Reading a minibinder's interface with a Rhizobium transcriptional regulator

A lone tryptophan sits near the end of our target, a transcriptional regulator protein from Rhizobium, of which the chain shown may be just one domain. It lies at the edge of a largely helical site that mixes aliphatic and charged side chains. Facing that site is a helical minibinder of 91 residues.

The target sequence: MRRKKADVPTKALTPEDFFDLVHLPLKQELTSEDIRSIRRAVASSCKEFERLFQVPARTMEAYEQGRRKPDAATRALLIVIAKEPDAVKRALSPLPPWAL

The starting binder: MSEEESPEERRLSERLLRVLIAVVIDRSGDLPPEVLEVLRRFRRAIRRGDREEGDRAAAELKRVIRRVRDPEAADLLEILIEVYEELLRRS

Co-folded model of the target and the binder:
Amino acid sequence: MRRKKADVPTKALTPEDFFDLVHLPLKQELTSEDIRSIRRAVASSCKEFERLFQVPARTMEAYEQGRRKPDAATRALLIVIAKEPDAVKRALSPLPPWAL
Amino acid sequence: MSEEESPEERRLSERLLRVLIAVVIDRSGDLPPEVLEVLRRFRRAIRRGDREEGDRAAAELKRVIRRVRDPEAADLLEILIEVYEELLRRS
Repeated sequence: MRRKKADVPTKALTPEDFFDLVHLPLKQELTSEDIRSIRRAVASSCKEFERLFQVPARTMEAYEQGRRKPDAATRALLIVIAKEPDAVKRALSPLPPWAL
Repeated sequence: MSEEESPEERRLSERLLRVLIAVVIDRSGDLPPEVLEVLRRFRRAIRRGDREEGDRAAAELKRVIRRVRDPEAADLLEILIEVYEELLRRS
């Protein structure tokens, strides 16, 4: 059995890489680079981010490139995703019909 | 004209509101019981589309937020109220 041998030194996210993100004030303005850092911390692509957090991938791409700025509600959600990604995933998980 | 909210934007805002409520409740097991009670009423009102009860719950949440000692929890609640009021203004 043969595994893919990628000897590229990956810039794996360490706990220190998340440190600034989890301490962002909830009302702080986000640069496009901040938004890209948040997305990369929780998803490998904007398409995967859409699958996990239900923000359209094209919208996330526009945010990361600085072509659009998120409104206050979306900015707050991005910061909460950075701070509590598992809580957001749980809140967005589909419920069985009988649980509604 | 460009200020008018599209149906897609309205659906996203409503989803964000429900997510924020769920995160506050999930994260904030240590909130005062009266704040938790208001949040549960608020969640129910939003799920039912009950605007009158939602407005009442939001107003009451503004009053009880002063009893929240965790500043991050208080900030989440302030954002929750702001999102709700923006949805009302545009509906």

Every structure here, and every verdict on whether binding rises, falls or holds, comes from computation rather than measurement. Swaps are always in the binder, and each mutant is built on and compared with the best design so far. At the outset, the model cannot place the binder on the target with confidence.

Problem: What does Arg15Gln+Glu78Leu, in helices 1 and 4, do for the starting design?

Solution: Computed binding stays about level. Two charges are gone, but the binder's position remains uncertain, so there are no reliable contacts to interpret.

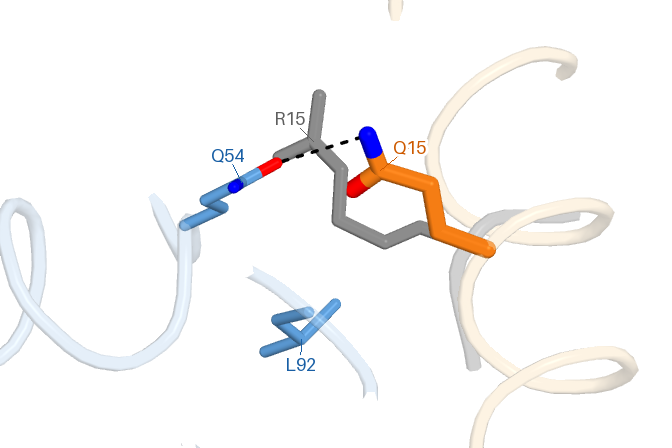
Arg15Gln near target Gln54 and Leu92, the old binder laid onto the new pose, with the old side chain gray, the new one orange and target residues blue. These views use one predicted model apiece and draw its polar contacts as dashes; only those that persist from model to model count as bonds in the text.

Problem: How does Leu20Lys+Glu78Arg, in the same two helices, compare?

Solution: It comes out behind in the prediction. Both swaps add positive charge and one removes a hydrophobic side chain, but without a settled pose the cause stays open.

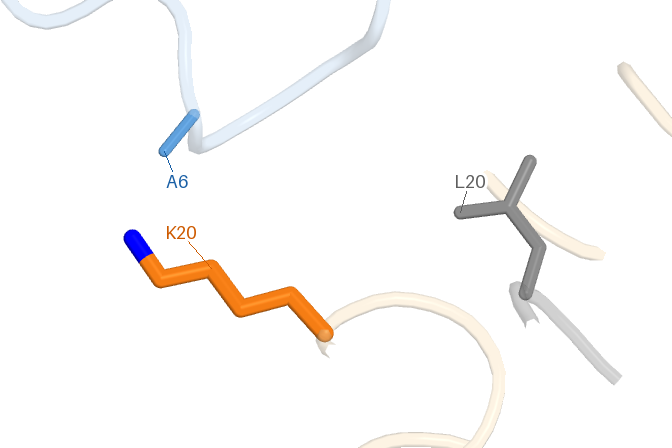
Leu20Lys near target Ala6, with the old binder laid onto the new pose.

Problem: What follows from Arg15Lys+Asp26Arg, both in helix 1?

Solution: Predicted affinity is much the same. Keeping a positive charge at 15 and reversing the charge at 26 leaves the docking unresolved.

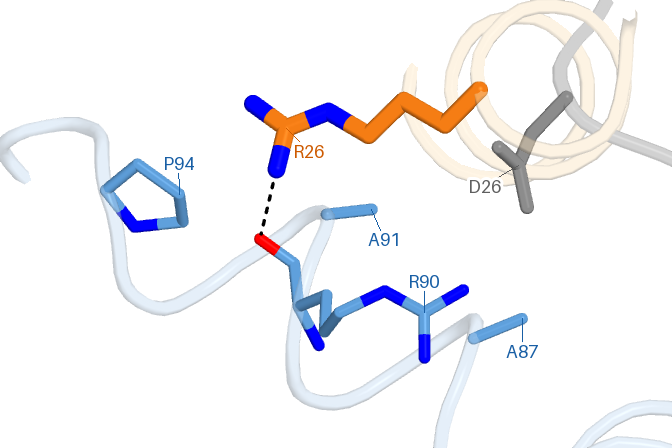
Asp26Arg with target Ala87, Arg90, Ala91 and Pro94.

Problem: Does Ile79Val, in helix 4, make a difference?

Solution: Computed binding hardly moves. The side chain is one carbon smaller, and the binder still has no dependable placement.

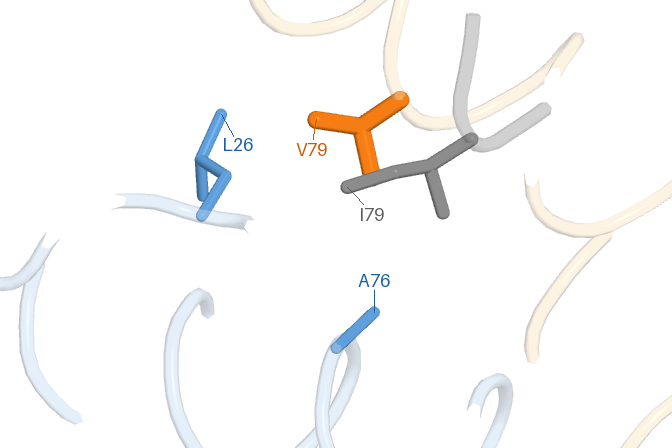
Ile79Val with target Leu26 and Ala76.

Problem: And Val19Ala+Ile79Gln, which shrinks a helix 1 residue and makes a helix 4 residue polar?

Solution: The prediction is again about even. With no trustworthy pose, this says little about either position, and we keep the starting design.

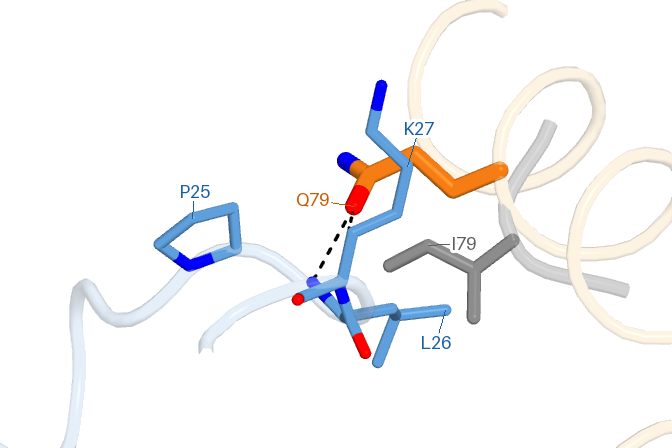
Ile79Gln near target Pro25, Leu26 and Lys27, with the old binder laid onto the new pose.

Problem: What happens with Arg15Val+Asp26Glu in helix 1?

Solution: Computed binding goes up, and a confident pose appears. Binder Val15 rests against target Leu92, while binder Glu26 lies against target Ala87 and forms a salt bridge with target Arg90. Valine plausibly suits a greasy neighbor better than arginine does, and glutamate reaches farther than aspartate, though this mutant cannot divide the credit. Both swaps are carried forward.

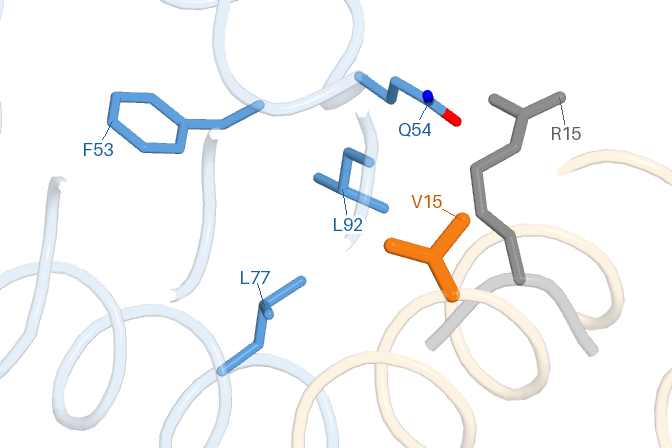
Arg15Val with target Phe53, Gln54, Leu77 and Leu92.

Problem: What is the effect of trimming helix 1 with Leu16Ala?

Solution: It is predicted to improve binding. The leucine touched target Ala73, Ala76 and Leu77, and alanine keeps Ala73 and Leu77. Binder Ser13 gains a hydrogen bond to target Asp71, and binder Val23 and Ile79 meet target Val80 and Ala76, respectively. Some contacts go, including binder Val15 with target Leu92 and the salt bridge from binder Arg90 to target Asp71. A smaller side chain may let the helices settle together more comfortably. This is now the best design so far.

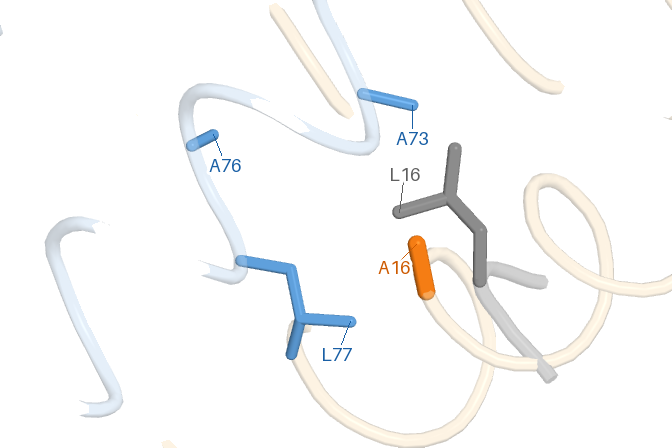
Leu16Ala with target Ala73, Ala76 and Leu77.

Problem: How does helix 1 take to the polar pair Leu12Glu+Leu20Gln?

Solution: Predicted affinity is far lower, and the model loses its hold on the pose. Binder Leu12 had lain against target Val55 and Thr74, and binder Leu20 against target Ala76 and Val80. Burying polar groups on these mostly nonpolar patches is probably costly, although either swap could be chiefly responsible.

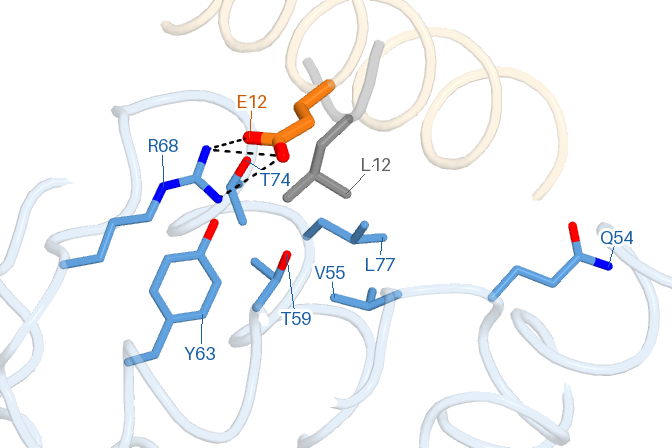
Leu12Glu with target Gln54, Val55, Thr59, Tyr63, Arg68, Thr74 and Leu77.

Problem: What comes of lengthening a helix 4 acid with Asp75Glu?

Solution: Computed binding is essentially unchanged. The aspartate had no consistent partner, whereas glutamate reaches target Leu26, and binder Glu8 gains a salt bridge to target Arg58. New contacts need not add up to a gain, and the swap is left behind.

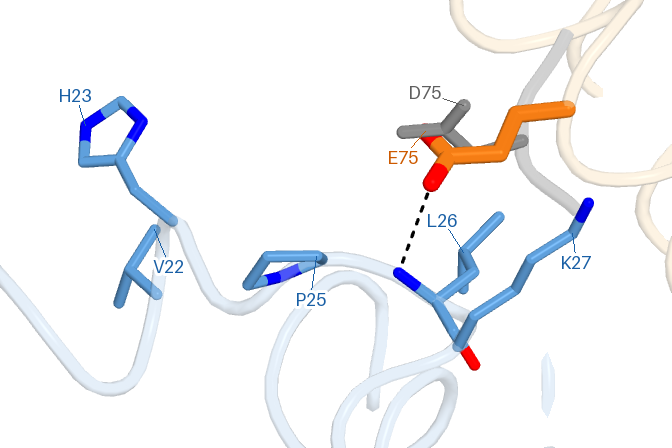
Asp75Glu with target Val22, His23, Pro25, Leu26 and Lys27.

Problem: Where does Leu12Tyr+Leu20Met, in helix 1, leave us?

Solution: The mutant comes out behind in the prediction. Binder Tyr12 keeps target Val55, trades Thr74 for Gln54 and Leu77, and hydrogen bonds to the backbone of Phe53. Binder Met20 adds target Leu77 to the leucine's contacts. Although contacts also form elsewhere, binder Glu8 loses its hydrogen bond to target Thr59, and binder Ala22 leaves target Ala91. The new side chains may disturb the seating of the helix.

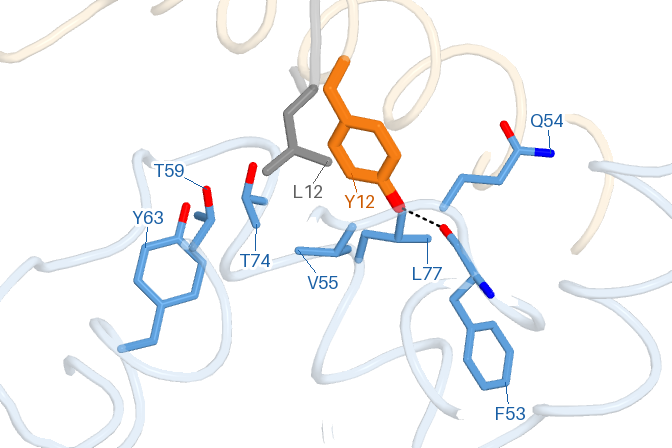
Leu12Tyr with target Phe53, Gln54, Val55, Thr59, Tyr63, Thr74 and Leu77.

Problem: What about Leu12Phe+Ile79Leu, in helices 1 and 4?

Solution: Computed binding goes down. Binder Phe12 exchanges target Thr74 for Leu77, and binder Leu79 adds target Leu26 to Ala76. The pose shifts, making some new contacts but separating binder Glu8 from target Pro56 and Thr59, and binder Val19 from target Val88. Both mutants with a ring at 12 lose the Thr59 hydrogen bond, which suggests crowding, though each carries a second swap.

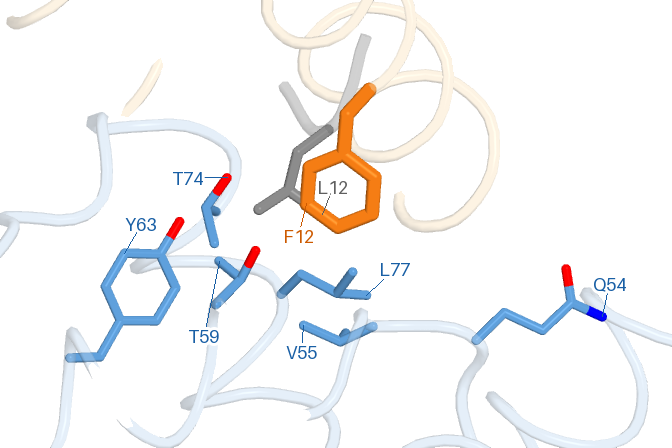
Leu12Phe with target Gln54, Val55, Thr59, Tyr63, Thr74 and Leu77.

Problem: How does Ala16Val, intermediate in size between alanine and the original leucine, fare?

Solution: It is predicted to impair binding. Valine touches the same target Ala73 and Leu77, but the hydrogen bonds from binder Glu8 to target Thr59 and binder Ser13 to target Asp71 disappear. Since leucine also trails alanine, space here appears tight.

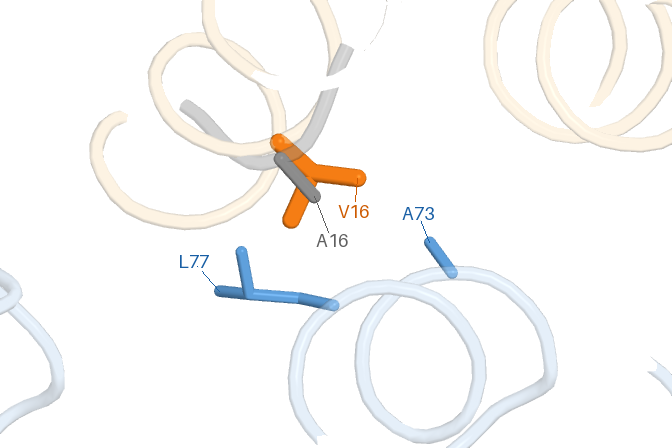
Ala16Val with target Ala73 and Leu77.

Problem: What does Glu26Pro do toward the end of helix 1?

Solution: Predicted affinity is lower. The glutamate's contact with target Ala87 and salt bridge to target Arg90 vanish, and proline finds no lasting partner. Binder Ser13, Ala16 and Val23 also lose contacts, perhaps because proline, lacking a backbone NH, distorts the helix.

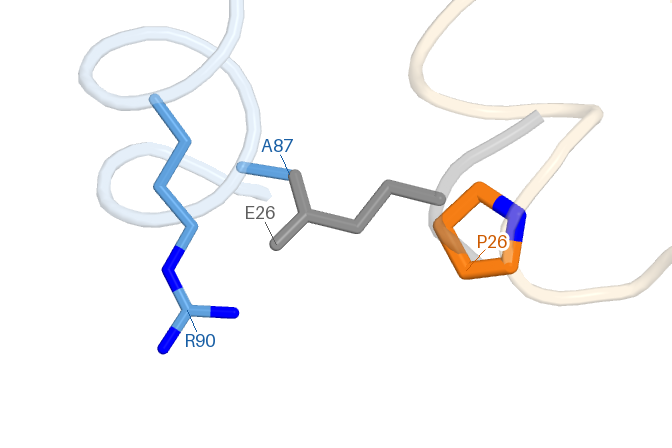
Glu26Pro with target Ala87 and Arg90.

Problem: How does Glu26Asp, which keeps the charge, compare?

Solution: Computed binding goes down. Aspartate retains the salt bridge but no longer nestles against target Ala87 and Arg90. Charge alone seems insufficient, and glutamate's extra methylene probably supplies useful packing.

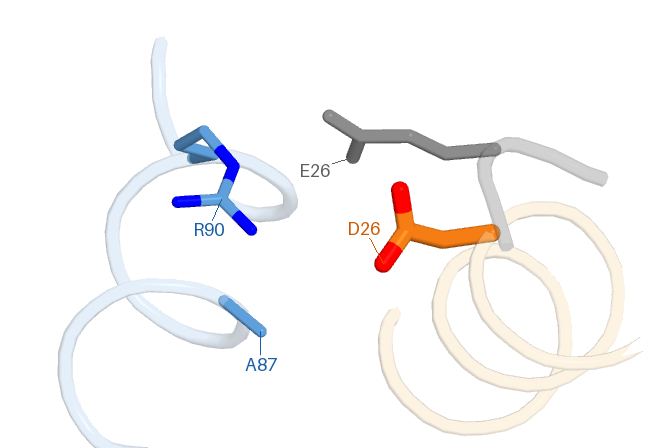
Glu26Asp with target Ala87 and Arg90.

Problem: And if the side chain stays long but changes sign, in Glu26Lys?

Solution: This comes out behind in the prediction. Lysine still touches target Ala87, but puts a positive charge beside target Arg90, likely turning attraction into repulsion. Binder Val23 also parts from target Ala87 and Val88.

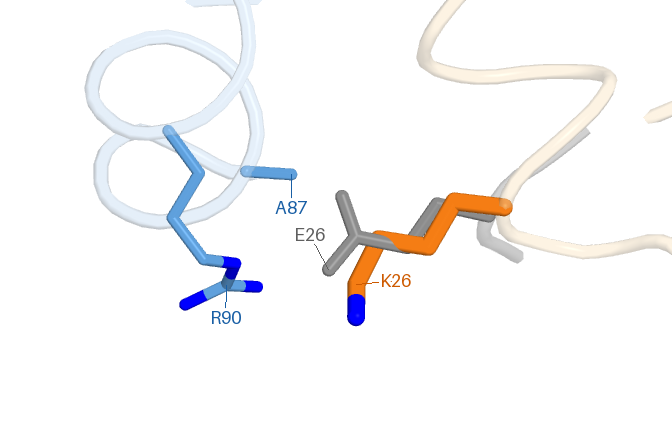
Glu26Lys with target Ala87 and Arg90.

Problem: What results from Val19Ile+Pro71Asp, in helices 1 and 4?

Solution: Predicted affinity holds about steady. Isoleucine meets the same target Leu77, Val88 and Leu92 as valine, though binder Ala22 slips off target Ala91. Binder position 71 has no regular contact either way. The extra carbon seems tolerated, but neither swap is kept.

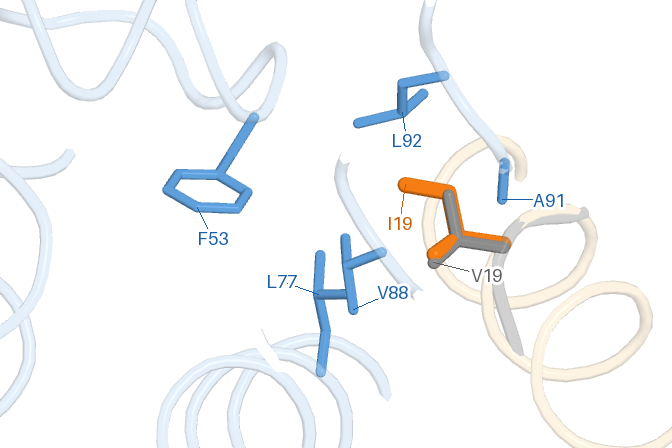
Val19Ile with target Phe53, Leu77, Val88, Ala91 and Leu92.

Problem: What is the effect of an imidazole ring in helix 1, through Glu26His?

Solution: The swap is predicted to impair binding. Histidine only grazes target Glu84, Ala87 and Arg90, and the salt bridge is gone. Taken together, the substitutions at 26 suggest a need for both reach and negative charge.

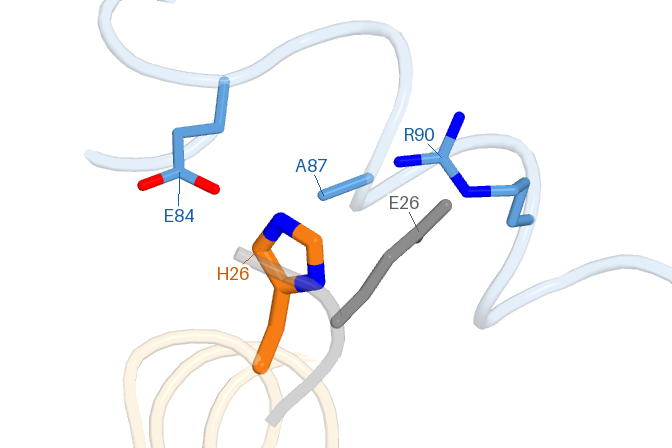
Glu26His with target Glu84, Ala87 and Arg90.

Problem: How does Glu9Asn+Leu76Tyr, in helices 1 and 4, turn out?

Solution: Computed binding goes up by a large margin. Binder Leu76 only brushed target Val80, whereas tyrosine lies against both Val80 and target Leu26, plausibly filling spare room. Binder Asn9 gives up the glutamate's salt bridge to target Arg68, but binder Glu8 takes it over and also settles against target Thr59. Binder Val15 gains target Leu77, while binder Ser13, Ala16 and Ile79 each shed a contact. Neither swap is tested alone, so the credit belongs to the pair, which becomes part of the best design so far.

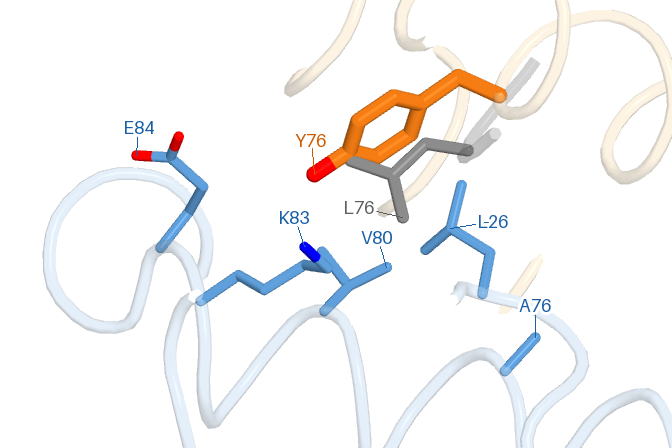
Leu76Tyr with target Leu26, Ala76, Val80, Lys83 and Glu84.

Problem: What does Asp75Glu do now, with tyrosine next door in helix 4?

Solution: The prediction shows no real change. Aspartate skims target Leu26, while glutamate sits against it and hydrogen bonds to its backbone. The contacts do not explain why this brings no gain, and aspartate stays.

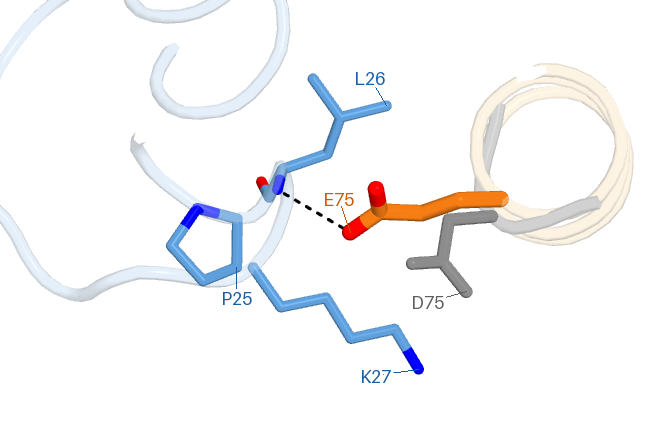
Asp75Glu with target Pro25, Leu26 and Lys27.

The best design overall carries Glu9Asn+Arg15Val+Leu16Ala+Asp26Glu+Leu76Tyr. It has a confidently modelled interface and comes out far ahead of the start in the prediction.

Its sequence: MSEEESPENRRLSEVALRVLIAVVIERSGDLPPEVLEVLRRFRRAIRRGDREEGDRAAAELKRVIRRVRDPEAADYLEILIEVYEELLRRS

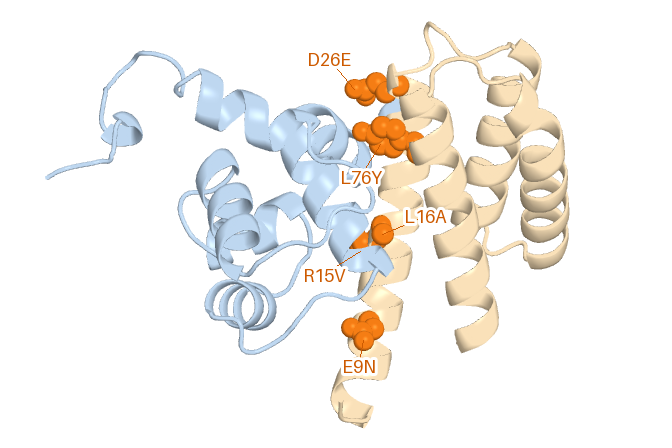
The whole final complex, with the target pale blue, the binder pale orange and side chains that differ from the start as orange spheres.

What, then, does this target want? The predictions favor a stripe of modest aliphatic side chains along binder helix 1: Leu12 against target Val55, Val15 and Val19 against target Leu77 and Leu92, a small Ala16 against target Ala73, and Ala22 and Val23 toward target Ala91, Ala87 and Val80. On helix 4, they favor Tyr76 spanning target Leu26 and Val80, at least together with Asn9, while binder Ile79 also meets target Leu26.

Charges frame this core. The best supported is binder Glu26, long enough to lie on target Ala87 while pairing with target Arg90. In the final model, binder Glu5 and Glu8 pair with target Arg68, and binder Arg27, Glu72, Glu82 and Arg90 pair with target Glu84, Lys83, Lys27 and Asp71, respectively. Binder Arg47 rests on the lone tryptophan, Trp98. These other contacts are not tested by swaps of their own.

The predictions argue against extra bulk at binder position 16 and against proline, aspartate, lysine or histidine at 26. On the weaker evidence of paired swaps, they also discourage rings at 12 and polar side chains at 12 and 20.